# Mutating a minibinder against recombination protein NinB

The target was recombination protein NinB from Alcaligenaceae, or possibly one domain of it: MDKQVFVLSSSQVRRNAVLAVMEAGDNMRVEIKPKGRTPAQNAFSHAWYEEISEAFPEDDELGWKCYCKLHHGVPILRAEDEEFRLAYDGTIKGLAYEQKLLAMRVFPVTSRMNVGQLTKYANAVRDDFAARGLLLEVKGA

The starting design was a minibinder of 64 residues: SEVEELIEEAIKIAKEVNNKALKLFVRLAIRFVKSSDDDEDYEDFLKIFKIIMEPAKKKKKEKK

Predicted structure:
């Protein structure tokens, strides 16, 4: 009995989720939250940062993730998410560049995005690295 | 735990400073870091929190 995930999109899936909870063993945790990223969007996040770090060795995977969050994610959320903008502008925006990168290690950006925002983020990342000679693919590897 | 105590201290300080952006930052960052369950992320949070708080400490000196 490993982790199970149900997207409550139909009554049949909802019934299956209820059954899974009833059959779960002791010491299991049940989590109910808004529908998150698609599997393709998750695969994008993971595979692309690794691929970028292999092509551009001046930083590691985490460093490139933080670069992408800062340069391509923050502008999207600053424009579209008031809570993000207030927090970011009042605390992180005025910091030195390297301190902004440190903040990206612990501050939610892509995890706050809806599907449309993640699409814009992915397109921005792809365009940035295409201009540098790396062609990133959208489908998971 | 020791890390949890330091994080509770950061939350307390954010409330005492009574700064909306700081309170939002702390709430968002702590929720994010807790989801990772990685001790290194907690240390990074404390590091950046200290950096953010540094200007507030220095600016209290010149009021009459």
């Amino acid at each position: 009995m490993d982790k199970q995930v149900f997207v409550l999109s139909s009554s049949q899936v909802r019934r299956n989720a209820v059954l899974a909870v009833m059959e779960a063993g002791d010491n299991m945790r049940v989590e109910i939250k808004p529908k998150g990223r698609t599997p393709a969007q998750n695969a994008f996040s993971h595979a692309w940062y690794e691929e970028i770090s292999e092509a551009f060795p001046e930083d590691d995977e985490l460093g490139w993730k933080c670069y992408c969050k800062l340069h391509h994610g923050v502008p999207i959320l600053r424009a579209e998410d008031e809570e993000f903008r207030l927090a970011y502008d009042g605390t992180i925006k005025g910091l030195a560049y390297e301190q902004k990168l440190l903040a990206m290690r612990v501050f939610p950006v892509t995890s706050r995005m809806n599907v449309g925002q993640l699409t814009k983020y992915a397109n921005a990342v792809r365009d940035d690295f295409a201009a540098r000679g790396l062609l990133l693919e959208v489908k998971g590897a | 735990s020791e890390v949890e105590e330091l994080i509770e201290e950061a939350i307390k300080i954010a409330k005492e400073v009574n700064n909306k952006a700081l309170k939002l930052f702390v709430r968002l960052a702590i929720r994010f870091v807790k989801s990772s369950d990685d001790d290194e992320d907690y240390e990074d949070f404390l590091k950046i929190f200290k950096i953010i708080m540094e200007p507030a400490k220095k600016k209290k000196k010149e009021k009459k």

The site was a largely hydrophobic patch of helices and loops, edged with charged residues. From the binder's second helix, A21 lay against target G90, L24 against target E83, L86 and A87, and F25 against target T91, I92 and F107. Binder L28, F32 and V33 covered the target's V106–P108 stretch. Along the binder's third helix, D44, F45, K47, I48, I51 and I52 together met target T91, Q99, L102, A103, R105 and V106. Salt bridges joined binder R27 to target E83, and binder E40 and D44 to target R105.

All structures and binding effects here were computed rather than measured, so they may be mistaken. A script made each variant from the best design so far, the template, against which it was then compared. Mutations always refer to the binder.

1. Let's begin with P55Q. It was predicted to help binding to the target. The proline, in the third helix, had made no steady target contact, whereas the glutamine reached L95 in a target loop. Glutamine can lay its methylene groups against a leucine, and it also restores the backbone hydrogen bond donor that proline lacks. Either the new contact or a more regular helix could have been responsible. This variant became the template.

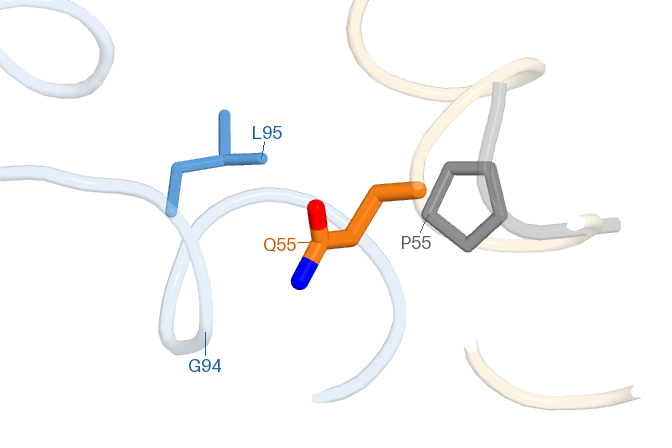
P55Q beside target G94 and L95, with the old side chain in gray, the new one in orange and target residues in blue. The close-ups each come from a single predicted structure, whose polar contacts are dashed; the discussion ignores those that don't recur across predictions.

2. Carrying L24T, R31D and I48L, the binder was predicted to bind about as before. In the second helix, T24 kept target E83 and A87 but gave up L86, which binder K20 and A21 picked up. Position 31 made no steady contact with either side chain. In the third helix, L48 held target L102 and A103 but lost Q99. The gains and losses may have cancelled, and the template stayed as it was.

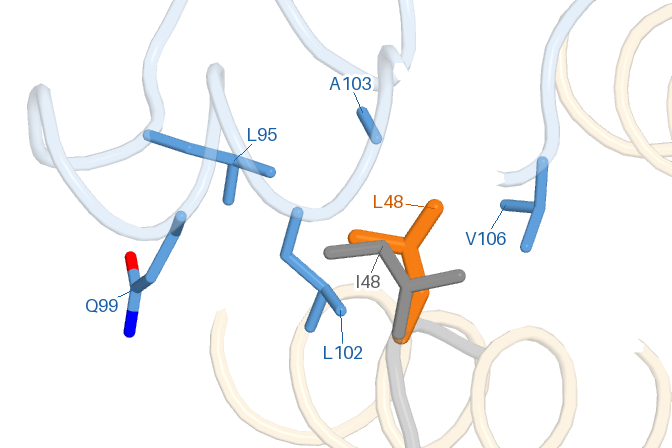
I48L with target L95, Q99, L102, A103 and V106.

3. For K20P, predicted binding to the target was lower. The lysine, in the second helix, had only grazed target L86. The proline made no steady contact, although binder L28 gained one with target E83. Such small changes hardly explained the drop, and I suspect proline's constrained backbone disturbed the helix beside the interface. The mutation was not kept.

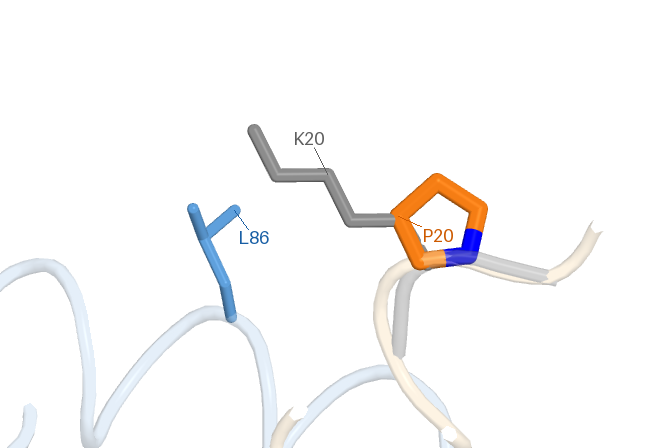
K20P next to target L86.

4. Once the binder acquired A29S, the complex was expected to be less stable. Both side chains, in the second helix, only brushed target V106, F107 and P108, but binder F32 lost its contact with target F107. A hydroxyl is costly in greasy surroundings unless it finds a hydrogen bond partner, and here it may have unsettled the neighbouring ring. The template kept its alanine.

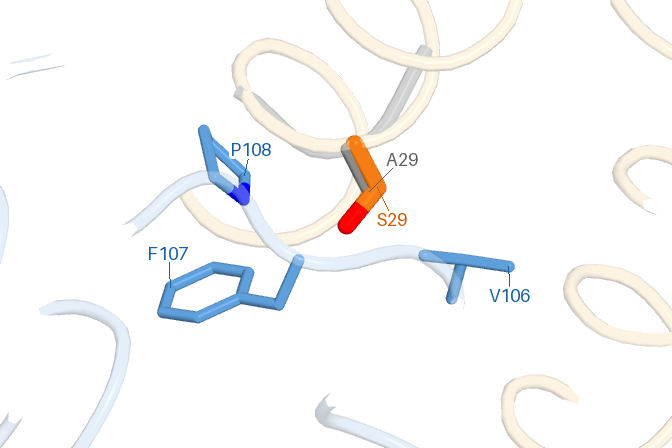
A29S near target V106, F107 and P108, with the old binder superposed on the new pose.

5. Modelled binding of the target after F45L deteriorated sharply. In the template, this third-helix phenylalanine made only glancing contact with target V106, and the leucine actually sat more firmly against it. The target contacts therefore did not explain the result. The larger ring may have supported the binder's own helical packing in a way that leucine could not. F45 stayed.

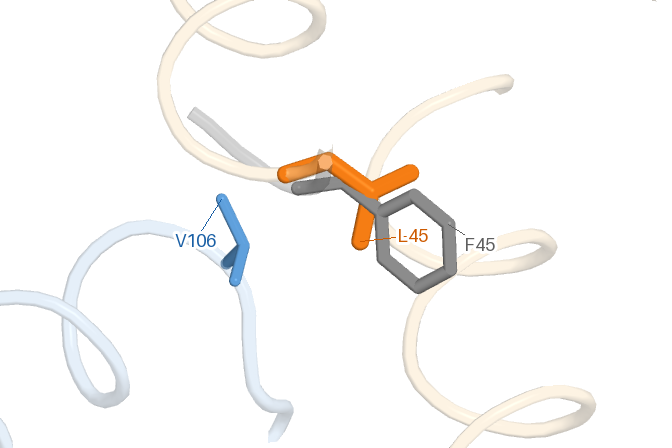
F45L beside target V106.

6. Now consider L22Q. It was predicted to hurt binding. The leucine, in the second helix, had scarcely reached target T91, while the glutamine settled against it, so again a closer contact accompanied a poorer result. One possible reading is that a polar amide was a poor substitute for a hydrophobic side chain at the edge of the interface. The template was unchanged.

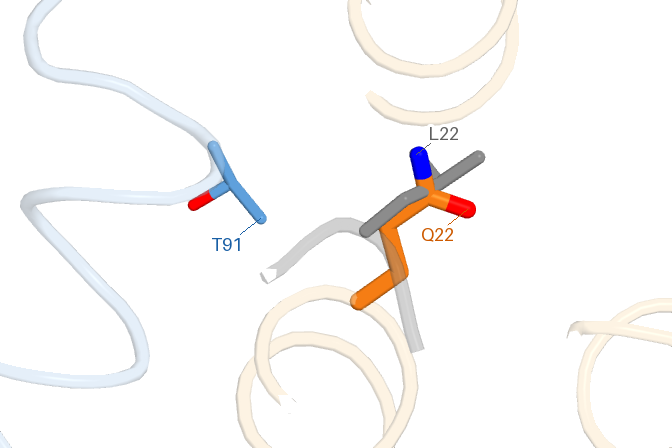
L22Q beside target T91.

7. Given A21T, L24Y and D44Y, the binder was predicted to bind far less readily. It had no reliable pose, so no new contacts could be read. In the template, A21 had rested on target G90, L24 had covered target E83, L86 and A87, and D44 had touched target L102 while pairing with R105. The variant added bulk at all three positions and removed a complementary charge. Any of these could have mattered, and none was kept.

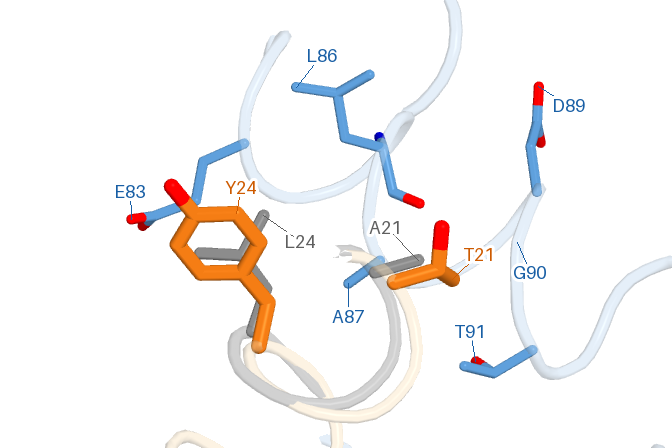
A21T and L24Y placed on the template's pose, with target E83, L86, A87 and G90.

8. For A21N, F32L and I48L, computed binding was much lower, and the binder could not be placed with confidence. Asparagine enlarged the residue facing target G90, while F32L removed the ring that had covered target V106, F107 and P108. I48 had met target Q99, L102 and A103. Because I48L had been tolerated in variant 2, I would suspect the other two mutations first, though their effects were not separated. The variant was dropped.

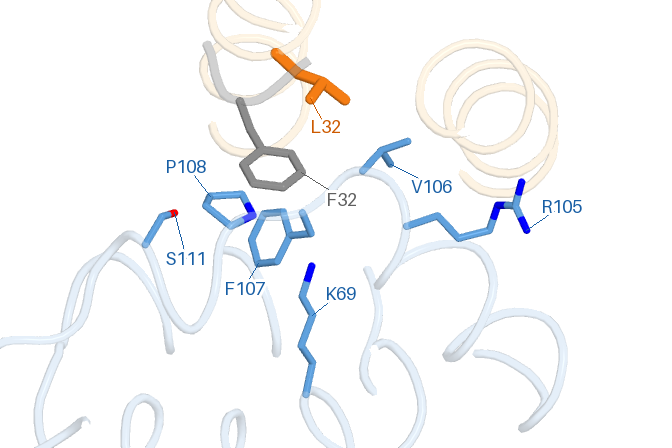
F32L placed on the template's pose, with target residues including V106, F107 and P108.

9. With A21K, V33A and F45D in the binder, the complex was expected to be far less stable. No dependable pose emerged. A long, charged lysine replaced the methyl group against target G90, and V33A shortened a side chain that had rested on target V106. F45D put a carboxylate where an aromatic ring had skimmed that same valine. Each seemed ill suited to close hydrophobic packing, but the blame could not be divided. The template stood.

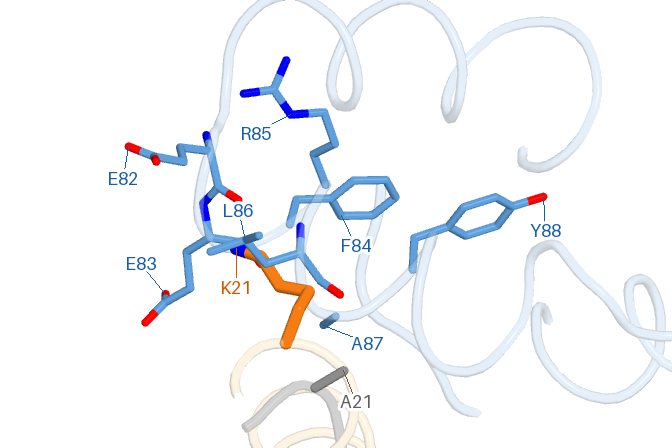
A21K placed on the template's pose, alongside target E82 through Y88.

10. Predicted binding after A29S, K34I and F45L deteriorated greatly. Position 29 still brushed target V106, F107 and P108, and position 34, also in the second helix, had no steady contact before or after. L45 moved closer to target V106, and binder L22 closer to target T91. These contacts did not account for the loss, but A29S and F45L had each been unfavorable alone, and K34I evidently did not rescue them. None was carried forward.

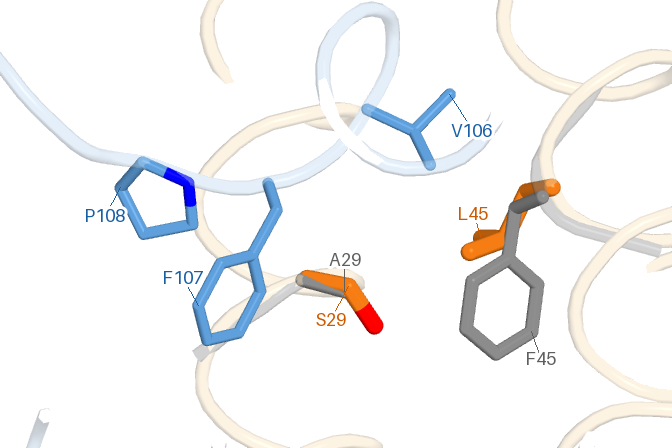
A29S and F45L with target V106, F107 and P108.

11. Let's turn to L28F, F32Y and I51M. Together they were predicted to hurt binding badly. F28 kept the leucine's contacts with target F107 and P108 and spread to E83, A87 and R112. Meanwhile, Y32 retained only target V106, losing F107 and P108, and binder R27 lost its salt bridge to target E83. M51 met target Q99 as the isoleucine had. The larger ring at 28 may have crowded its neighbours, or the tyrosine hydroxyl may have fitted poorly. The template was retained.

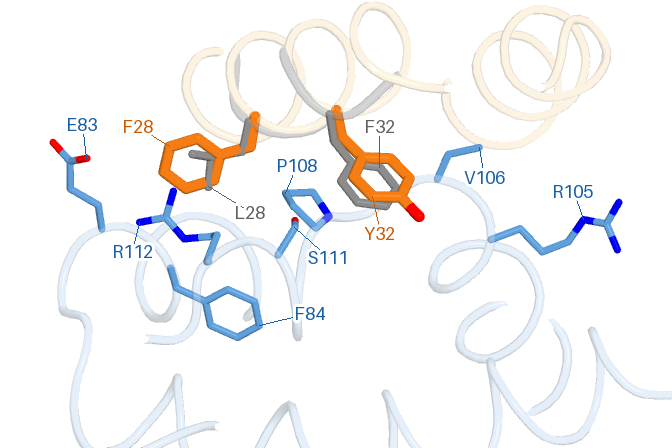
L28F and F32Y near target E83, V106, P108 and R112, with the old binder superposed on the new pose.

12. Bearing A29Y, K47L and Q55D, the binder was expected to bind much less readily, and its pose was uncertain. Tyrosine may have been too large for the space beside target V106, F107 and P108, where alanine had sat. In the third helix, K47 had leaned on target L102 and Q55 on target L95, and a short, charged aspartate seemed a poorer partner for that leucine. No single cause was isolated, and the variant was set aside.

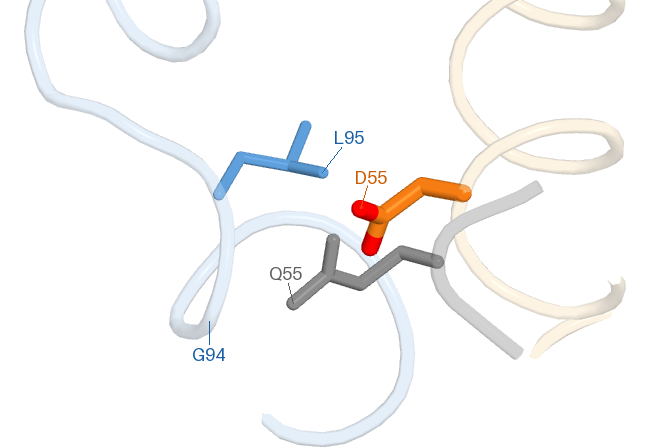
Q55D beside target G94 and L95.

13. For A21T alone, predicted binding was far lower, with no trustworthy pose. The alanine had nestled against target G90. Glycine has no side chain, so another helix can approach it very closely, and a branched threonine probably prevented that approach. This mutation alone could have accounted for variant 7, and the same steric argument fitted the asparagine and lysine in variants 8 and 9. A21 stayed.

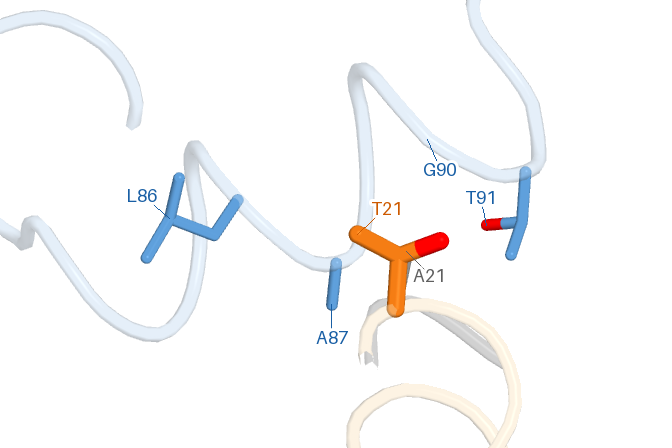
A21T with target L86, A87, G90 and T91.

14. When the binder took on F32Y, Y42S and F45L, the modelled complex became much less stable, and its geometry could not be trusted. F32 had covered target V106, F107 and P108, F45 had grazed V106, and Y42, in the third helix, had made no steady target contact. F45L had already been very costly alone, so the result said little about the hydroxyl added at 32 or the ring removed at 42. All three were discarded.

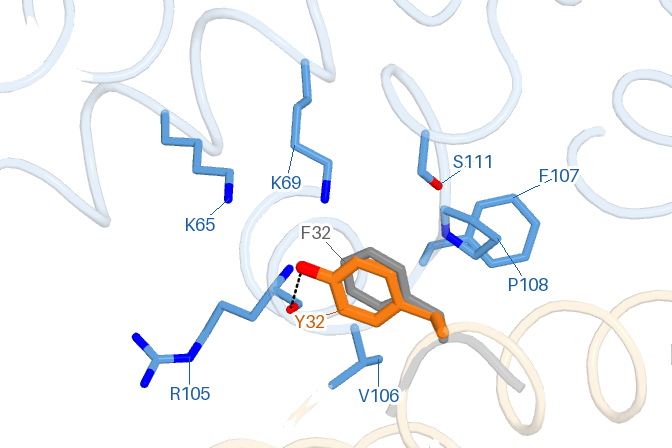
F32Y with target residues including K69, V106, F107 and P108.

15. Predicted binding of the target after L24T, E40Q and D41L improved. T24 kept target E83 and A87 and released L86, which binder K20 and A21 took up, while binder L28 gained target E83. In the third helix, E40 had no steady contact in the template, despite its salt bridge in the starting design, and Q40 lightly touched target R105. L41 skimmed target R105 and V106, as the aspartate had. The same exchange around target L86 had brought no net gain in variant 2, so L24T could not simply be credited. Removing two neighbouring negative charges, or setting a leucine near target V106, may have helped. This variant became the template.

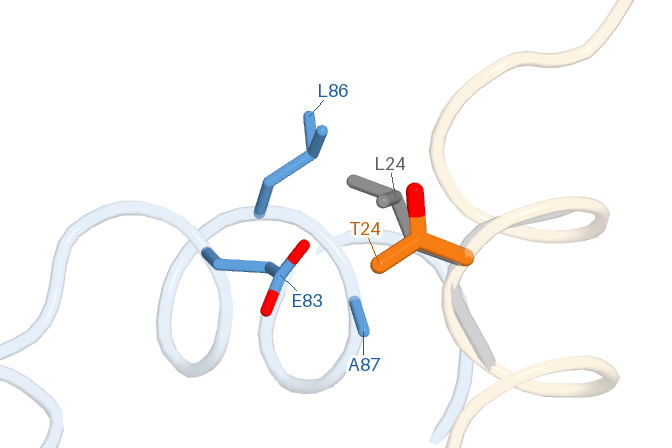
L24T with target E83, L86 and A87.

16. Take I48W. It was predicted to hurt binding severely, leaving no convincing pose. The isoleucine had fitted among Q99, L102 and A103 on a target helix. Leucine, which is the same size, had been tolerated here in variant 2, so the likeliest trouble was the bulk of the indole ring holding the helices apart. The template kept I48.

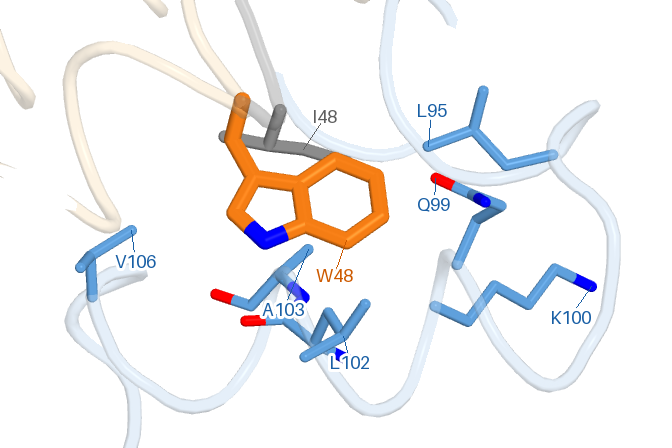
I48W with target residues including Q99, L102, A103 and V106.

17. With L28R, L41E and I52V, the binder was predicted to bind far less readily and could not be positioned reliably. L28 had lain among target E83, F107, P108 and R112. An arginine there might have paired with the glutamate, but would also have brought positive charge against hydrophobic residues and another arginine. L41E restored an acid near target R105 and V106, and I52V shortened the side chain on target T91. Their effects were not separable, and none was kept.

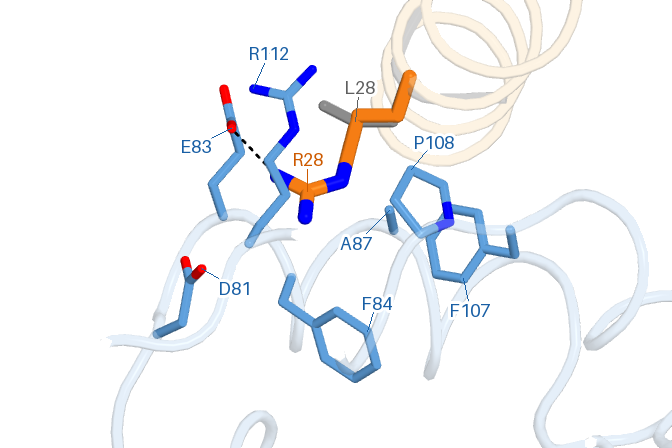
L28R with target residues including E83, F107, P108 and R112.

The best design overall was variant 15, which carried L24T, E40Q, D41L and P55Q. It had a confidently modelled interface and was predicted to bind far better than the starting design.

Its sequence was: SEVEELIEEAIKIAKEVNNKALKTFVRLAIRFVKSSDDDQLYEDFLKIFKIIMEQAKKKKKEKK

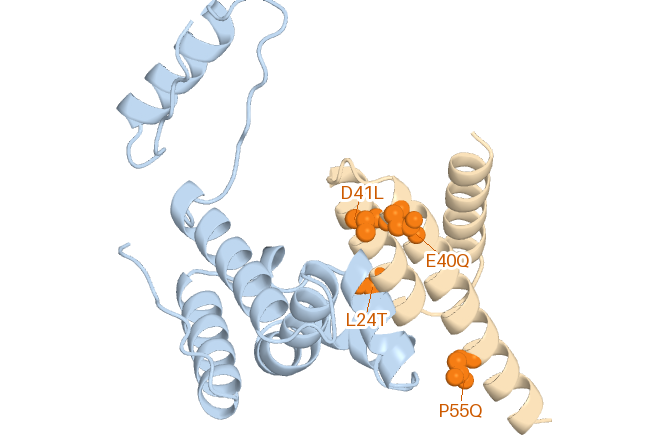
The whole final complex, with the target in pale blue, the binder in pale orange and side chains differing from the start as orange spheres.

For this target, the predictions favored two binder helices presenting a closely fitted, mostly hydrophobic face. On the second helix, that meant a small alanine at 21 against target L86 and G90, F25 against target T91, I92 and F107, and L28, F32 and V33 over target V106–P108. On the third, it meant medium-sized aliphatic residues at 48, 51 and 52, with glutamine at 55 reaching target L95. Salt bridges from binder R27 to target E83 and from binder D44 to target R105 flanked this face. Several of these roles rested on modelled contacts without a single-mutation test, and T24, Q40 and L41 were favored only as a set.

The predictions argued against extra bulk at binder positions 21 and 48, proline at 20, the polar replacements tried at 22 and 29, and loss of the ring at 45. Every variant that altered L28 or F32 also fared poorly, though always alongside other mutations. Added contact alone did not guarantee better predicted binding, and even residues that hardly reached the target were often best left as they were.